The target is a rhodanese domain-containing protein from leotiomyceta, possibly just one domain of it.

Target sequence: MATNSAPITLSSLTSLQPTTLAPLLLEPSEQSKIAIIDVRDSDHIGGNIKDSTWVPLHELDARMPELVRTLKDKEKVVFHCMLSQQRGPKAALSYARAKQRAEAKERASEDKESAHDHDQKQEQKKPVAQEICILEGGFGSWQALYGEDPRLTVDYHPDLWL

Starting minibinder sequence: GKEELKRMIIRELRERYGIVVNNLDNKSEEELREILDMIRSMPDDEDPDDVMGVLIILVYMEIKRRKQ

Predicted complex (target, then binder):
Amino acid sequence: MATNSAPITLSSLTSLQPTTLAPLLLEPSEQSKIAIIDVRDSDHIGGNIKDSTWVPLHELDARMPELVRTLKDKEKVVFHCMLSQQRGPKAALSYARAKQRAEAKERASEDKESAHDHDQKQEQKKPVAQEICILEGGFGSWQALYGEDPRLTVDYHPDLWL
Amino acid sequence: GKEELKRMIIRELRERYGIVVNNLDNKSEEELREILDMIRSMPDDEDPDDVMGVLIILVYMEIKRRKQ
């Protein structure tokens, strides 16, 4: 038996409905704890979720260390593409695995420091685990519900959509 | 006519790719024919993300062409 942590698979990730996400984004205290990562590529047209970060899937690996570091304090990180059937789930999985590796490396460094000071309890203040999500239905489902709401969607072009 | 084209597009996208659409009423008969032709040119095993992307880009290009 060589491992102490379960491998991360798609079943480890949360499928998040647009109807669950939208109310959270309308509450400023909740919105600040959520990051939305849009991994569409040439099809990043017709609108996007307000305050989302566009990281085309082909750029994700290069930007992964930055994303893991800068998103560390978010309670939810939500990935999506057009329909969230391939690119979005792949991105979320890659992020989750990269985050797990970064946390294991950080823990190994803390164990070395703890060997010198066993009584520092403030080192053990652990944040709530980050929920890594896939937005169900992608931007396609999102725009059908919230495309016309400028609090939730920007640059919307309804005539493009089917 | 237009209603038949809309019905065919809705059916093919749902049955072949699992894609639900609900904004065809503002498309002209000519646009609907172009959309249907594009759907029928794509293979059955095409990724639905890519199918939707292609169709949205097709509509975008058509709108740009008309504004020239």
């Amino acid at each position: 038996m060589a491992t102490n942590s379960a491998p991360i698979t798609l079943s480890s990730l949360t499928s998040l409905q647009p109807t669950t996400l939208a109310p959270l984004l309308l509450e400023p205290s909740e919105q600040s704890k959520i990051a939305i990562i849009d991994v569409r590529d040439s099809d990043h047209i017709g609108g996007n979720i307000k305050d989302s970060t566009w990281v085309p899937l082909h750029e994700l690996d290069a930007r992964m260390p930055e994303l893991v570091r800068t998103l560390k304090d978010k309670e939810k990180v939500v990935f999506h593409c057009m329909l969230s059937q391939q690119r979005g789930p792949k991105a979320a999985l890659s992020y989750a695995r990269a985050k797990q590796r970064a946390e294991a490396k950080e823990r190994a460094s803390e164990d070395k420091e703890s060997a010198h000071d066993h009584d520092q309890k403030q080192e053990q203040k652990k944040p709530v685990a980050q929920e890594i999500c896939i937005l169900e239905g992608g931007f396609g489902s999102w725009q059908a519900l919230y495309g016309e709401d400028p609090r939730l969607t920007v640059d919307y072009h309804p005539d493009l959509w089917l | 006519g237009k209603e038949e084209l809309k019905r065919m597009i809705i059916r093919e996208l749902r049955e072949r790719y699992g894609i639900v659409v609900n904004n065809l009423d503002n498309k002209s008969e000519e646009e609907l024919r172009e959309i249907l032709d594009m759907i029928r040119s794509m293979p059955d095993d095409e990724d639905p993300d890519d199918v939707m992307g292609v169709l949205i880009i097709l509509v975008y290009m058509e709108i740009k062409r008309r504004k020239q």

All structures and binding effects here are model predictions, and experiments might show something different.

What does the replacement V59I do in the binder's third helix?

Prediction: a large loss. V59 rests against the target's L160, and with isoleucine the model cannot place the binder reliably. Both side chains are branched and hydrophobic, so the extra carbon may simply have no room.

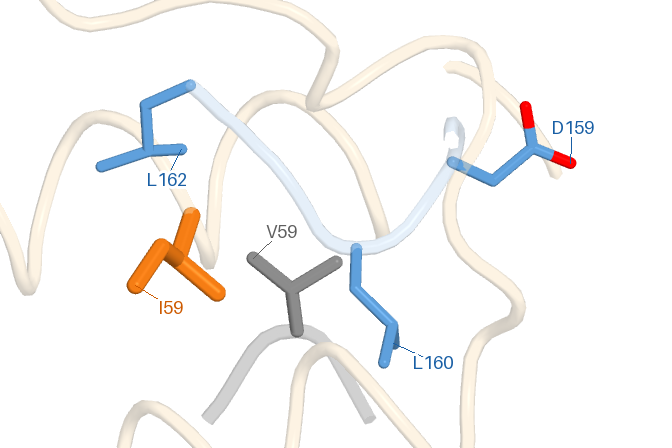
V59I beside the target's D159, L160 and L162, with the old side chain in gray, the new one in orange and target residues in blue. Each close-up shows one of several predicted models, with close polar atoms joined by dashes; the text goes by what most predictions agree on, which may be fewer bonds.

How does I63L fare, one turn along the same helix?

Prediction: this candidate also takes a large loss. I63 lies against the target's D159, whereas the leucine version has no dependable binding position. Leucine is the same size but branches farther from the backbone, which suggests that shape matters, though the contacts do not show why.

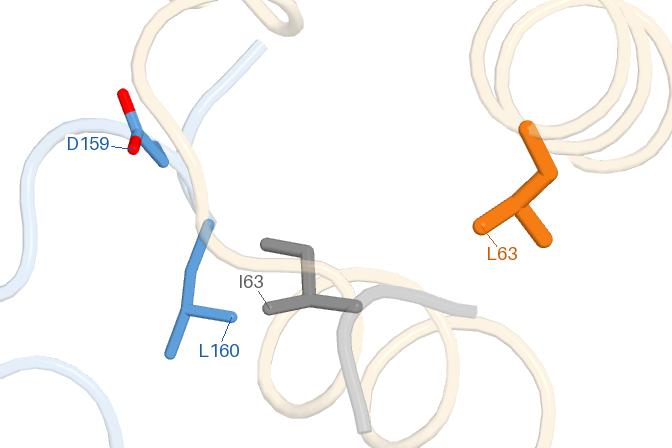
I63L near the target's D159 and L160.

What happens with G53S, also in helix 3?

Prediction: a gain. Glycine only grazes the target's D43 and M82. Serine sits against D43 and hydrogen-bonds to both D43 and R87, while the binder's I56 picks up contact with M82. A small hydroxyl group can donate and accept hydrogen bonds, which plausibly suits a spot between opposite charges. G53S becomes part of the parent sequence.

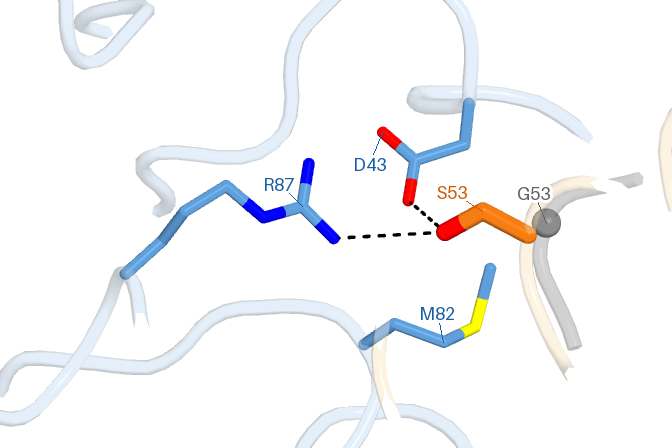
G53S with the target's D43, M82 and R87.

What comes of V21W, in a loop of the binder?

Prediction: the loss is large. V21 touches L162, the last residue of the target chain, and tryptophan leaves the binder's placement uncertain. Its double ring is probably too bulky for the space that valine fills.

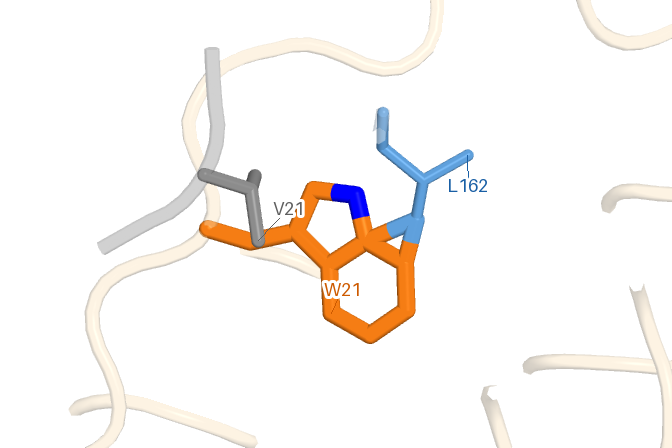
V21W next to the target's L162.

Back in helix 3, what is the effect of V59A?

Prediction: a loss, milder than with isoleucine. Alanine still reaches the target's L160, but offers it less hydrophobic surface. With both a larger and a smaller side chain doing worse, valine appears to be about the size this position needs.

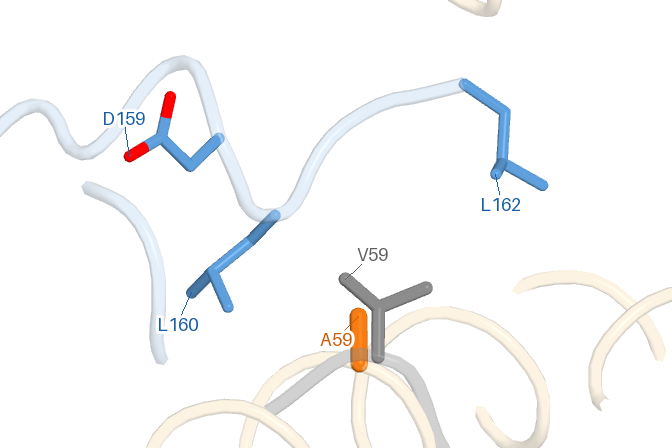
V59A with the target's D159, L160 and L162.

How do the helix 3 replacements S53K/Y60M fare together?

Prediction: the pair brings a loss. K53 stays against the target's D43 and forms a salt bridge with D41, but gives up serine's hydrogen bonds and puts a positive charge near R87. M60 touches the target's I45 and L160, as tyrosine does.

Elsewhere, the binder's D49 moves away from the target's D43 and against L83, its M52 reaches L162, and its I57 loses D43. The lost hydrogen bonds and repulsion from R87 could explain the result, but neither replacement is tested alone.

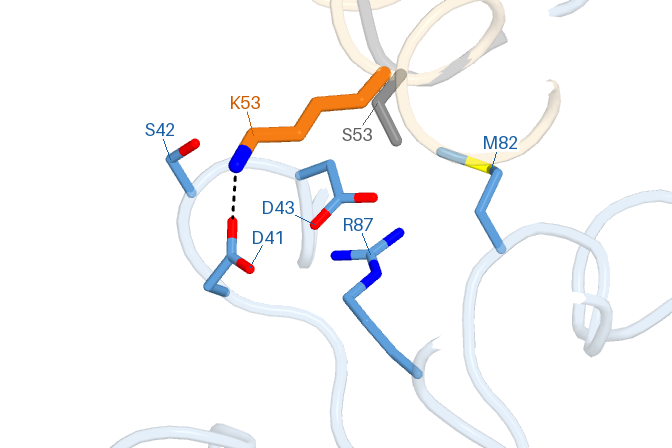
S53K among the target's D41, D43, M82 and R87.

What does D49Y do near the start of helix 3?

Prediction: a large loss. Although it lies near the target's negative D43, the binder's D49 forms a salt bridge with R87 and hydrogen-bonds to the backbone of L83 and Q86. With tyrosine, no trustworthy complex emerges. A big neutral ring is presumably a poor substitute for a compact charged group here.

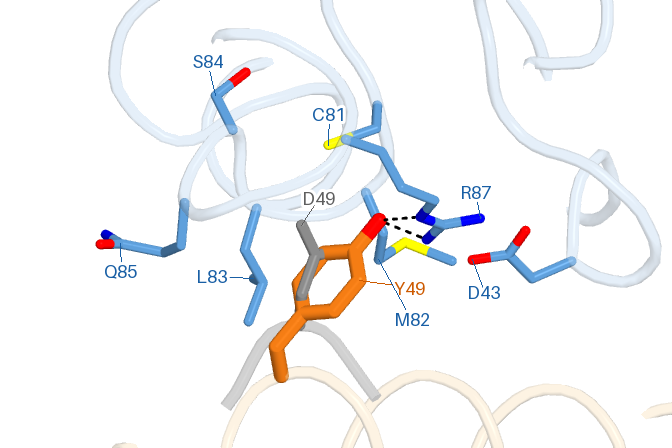
D49Y near the target's D43, L83 and R87.

And what about D49N at the same position?

Prediction: again the loss is large. Asparagine touches the target's L83 and keeps the hydrogen bond to its backbone, but loses the R87 salt bridge and the bond to the Q86 backbone. The binder's D47 gains a hydrogen bond to Q86, while its I19 lets go of L83, its L24 leaves L162, and its N22 loses a backbone hydrogen bond to L162.

Since asparagine has nearly the shape of aspartate, the negative charge is probably what matters most.

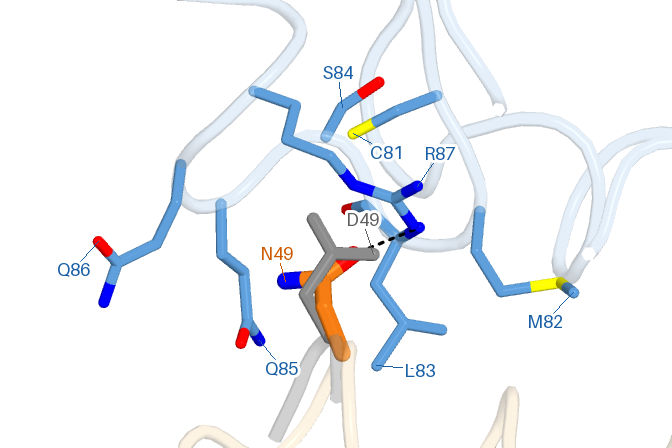
D49N with the target's L83, Q86 and R87.

What follows from combining D49A/S53N?

Prediction: a large loss results, and the model finds no convincing way to seat the binder. Alanine cannot make aspartate's salt bridge or side-chain hydrogen bonds, and asparagine may not reproduce serine's links to the target's D43 and R87. Both of the binder's partners for R87 change at once, so this candidate cannot separate their effects.

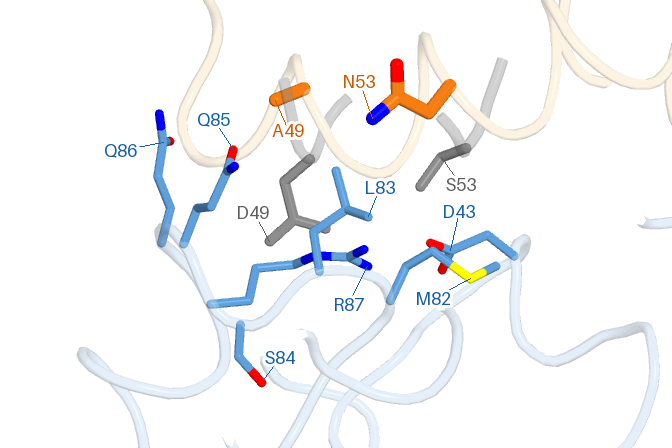
D49A/S53N near the target's D43, L83, Q86 and R87.

How does N23R/Y60D fare, with one replacement in the loop and one in helix 3?

Prediction: this pair yields a gain. N23 hydrogen-bonds to the backbone of the target's P158 and W161 and touches L162. R23 instead hydrogen-bonds to Y156 and lies along W161 and L162. Arginine's long stem and polar tip may suit this mix of aromatic and hydrophobic neighbors.

D60 keeps tyrosine's contacts with the target's I45 and L160, and the binder's D49 settles against L83. The credit belongs to the pair, and both replacements join G53S in the parent sequence.

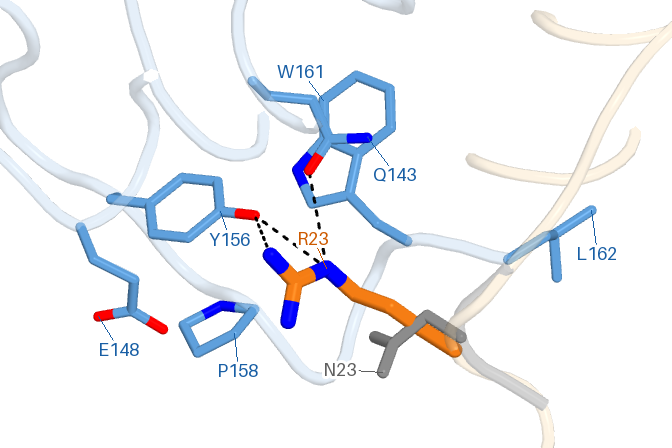
N23R with the target's Y156, P158, W161 and L162.

What happens with D47R/S53Y, just before and within helix 3?

Prediction: a large loss. In the parent sequence, D47 touches the target's Q86 and S53 links D43 with R87, but this candidate cannot be positioned with any certainty. Tyrosine may crowd serine's small site, and arginine reverses a charge not far from R87. Either or both could be responsible.

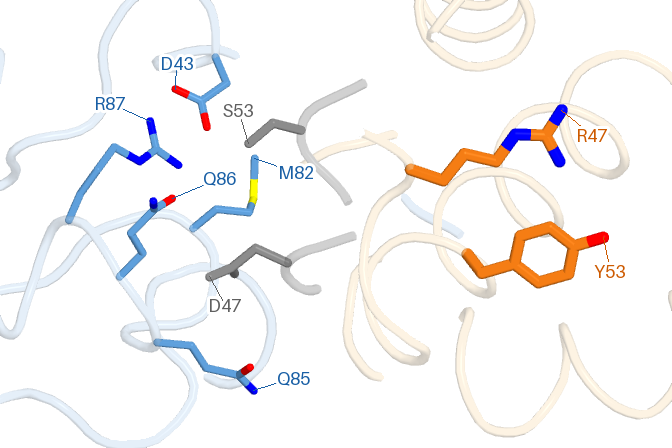
D47R/S53Y near the target's D43, Q86 and R87.

What is the effect of I56M, in the middle of helix 3?

Prediction: the candidate suffers a large loss. I56 nestles among the target's I45, M82, L160 and W161. Methionine holds no consistent contact with the target, and the binder's D60 also parts from I45. This hydrophobic cluster seems to need a compact, branched side chain that a flexible, unbranched one cannot replace.

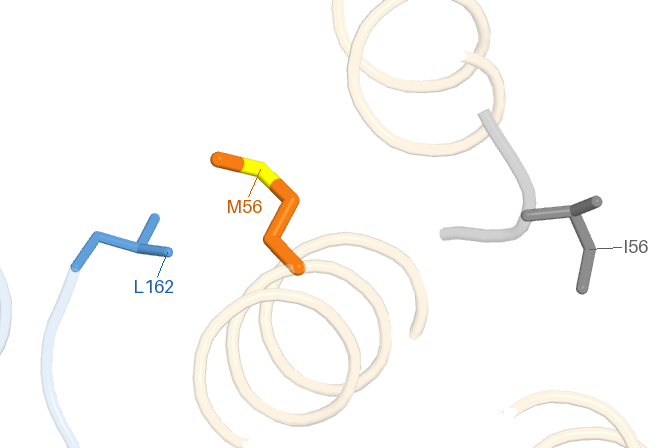
I56M with the target's L162.

What comes of D60Y/E62L, both in helix 3?

Prediction: essentially no change. The restored tyrosine touches the target's I45 and L160 just as aspartate does, and neither glutamate nor leucine at 62 engages the target consistently. Contact with L160 is gained by the binder's I63 and lost by its I56.

Position 60 therefore looks tolerant. That hints that N23R drives the earlier gain, although E62L prevents a clean comparison. The parent sequence keeps D60 and E62.

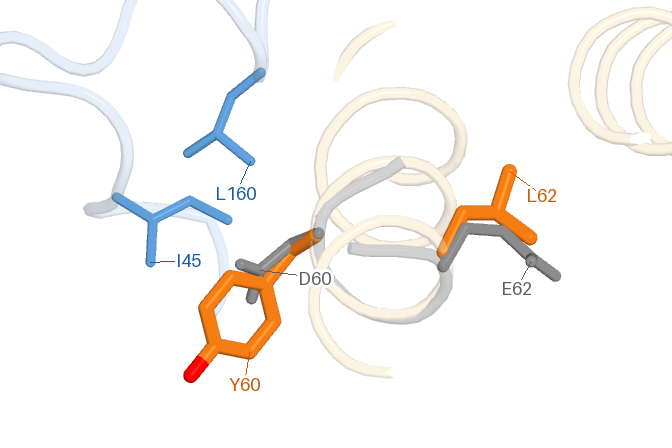
D60Y/E62L with the target's I45 and L160.

How does M52L fare in the same helix?

Prediction: a large loss. M52 lies against the target's M82 and L83, while leucine leaves the complex poorly defined. Methionine's slender chain may bend to fit where a forked one cannot. Compared with position 56, the preference for branching seems reversed.

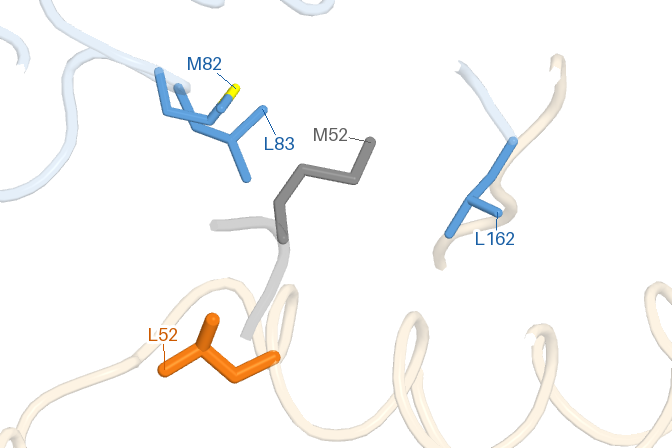
M52L beside the target's M82, L83 and L162.

What does D49Y do now that the parent sequence carries N23R/Y60D?

Prediction: it remains a large loss. Here D49 touches the target's L83, hydrogen-bonds to the backbone of M82 and L83, and pairs with R87. Tyrosine again leaves the binder without a reliable placement, so the changes elsewhere do not appear to relieve the need for aspartate.

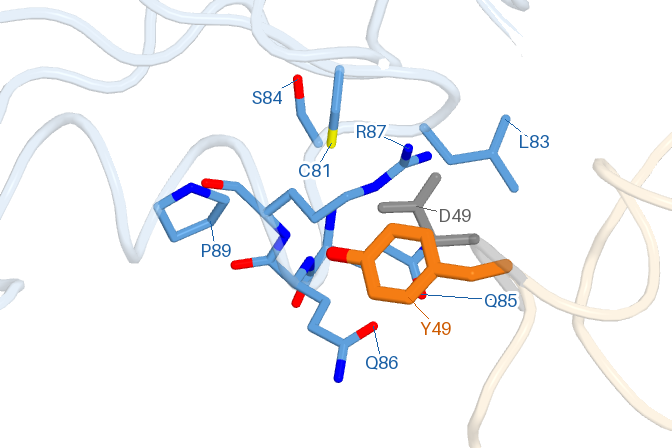
D49Y near the target's L83, Q86 and R87.

And what happens with D49A alone?

Prediction: a large loss follows. Alanine merely brushes the target's Q86 and R87, with no salt bridge or hydrogen bonds, and the binder shifts. Its I19 and M52 lose the target's L83, and its P48 loses Q85. Aspartate thus seems to hold the neighboring contacts in place, and its removal could be enough to explain the D49A/S53N result.

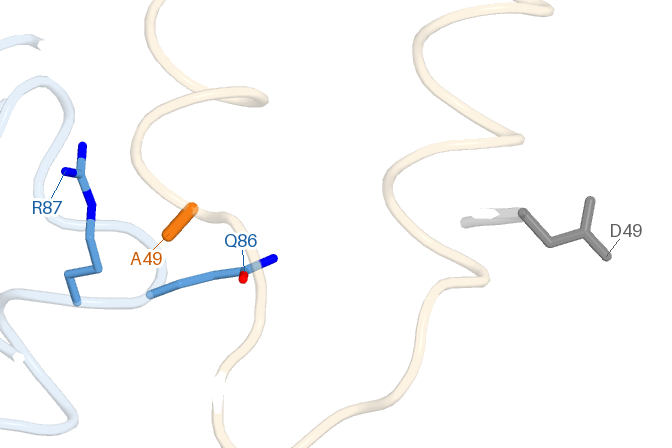
D49A with the target's Q86 and R87.

What is the effect of V21A/I57T, in the loop and helix 3?

Prediction: the pair gives a large loss. V21 meets the target's L162 and I57 lies against S42 and D43, but with both replaced the model cannot settle on a bound arrangement. Each replacement shrinks a hydrophobic side chain, which may loosen the fit, though their shares are unknown.

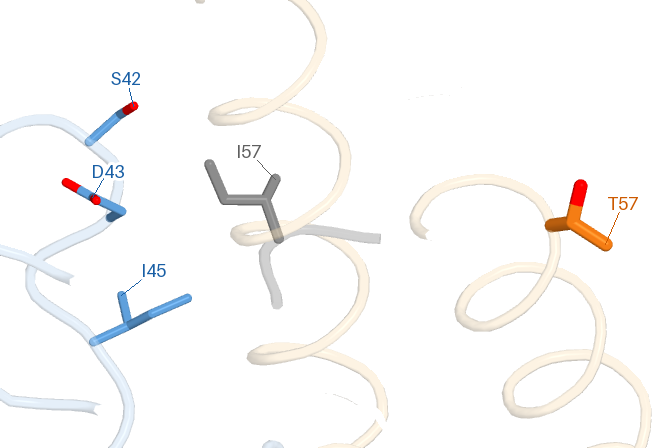
I57T near the target's S42, D43 and I45.

The best design overall is the parent sequence carrying N23R/G53S/Y60D. It shows a large predicted gain over the start, and its interface is modelled with confidence.

Final sequence: GKEELKRMIIRELRERYGIVVNRLDNKSEEELREILDMIRSMPDDEDPDDVMSVLIILVDMEIKRRKQ

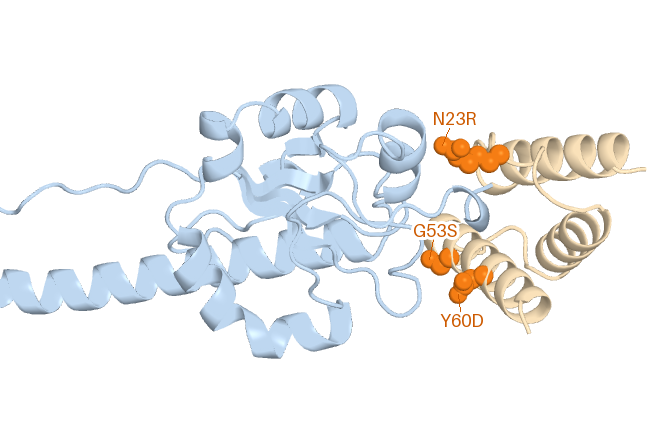
The whole final complex, with the target in pale blue, the binder in pale orange and the side chains that differ from the start as orange spheres.

So what does this target want from a binder? Around its R87, the predictions favor aspartate at binder position 49, pairing with that arginine and hydrogen-bonding to the M82 and L83 backbone. Beside it they favor a small serine at 53, linking the target's D43 and R87.

Along the rest of helix 3, they favor closely fitted hydrophobic side chains: flexible M52 against the target's M82 and L83, branched I56 among I45, M82, L160 and W161, V59 against L160, and I63 against D159. The binder's I57 is best kept, though it is only changed in a pair, while position 60 appears to accept aspartate or tyrosine.

In the binder's loop, they favor a modest valine at 21 against the target's L162, and probably arginine at 23, reaching Y156 and W161. The backbone hydrogen bonds made by the binder's N22 and K27 persist in the final design but are never tested directly.

The predictions argue against removing the charge at 49, adding bulk at 21, and probably placing large or positive side chains at 53. They also warn against treating hydrophobic residues as interchangeable, since even conservative replacements at 52, 56, 59 and 63 bring large predicted losses.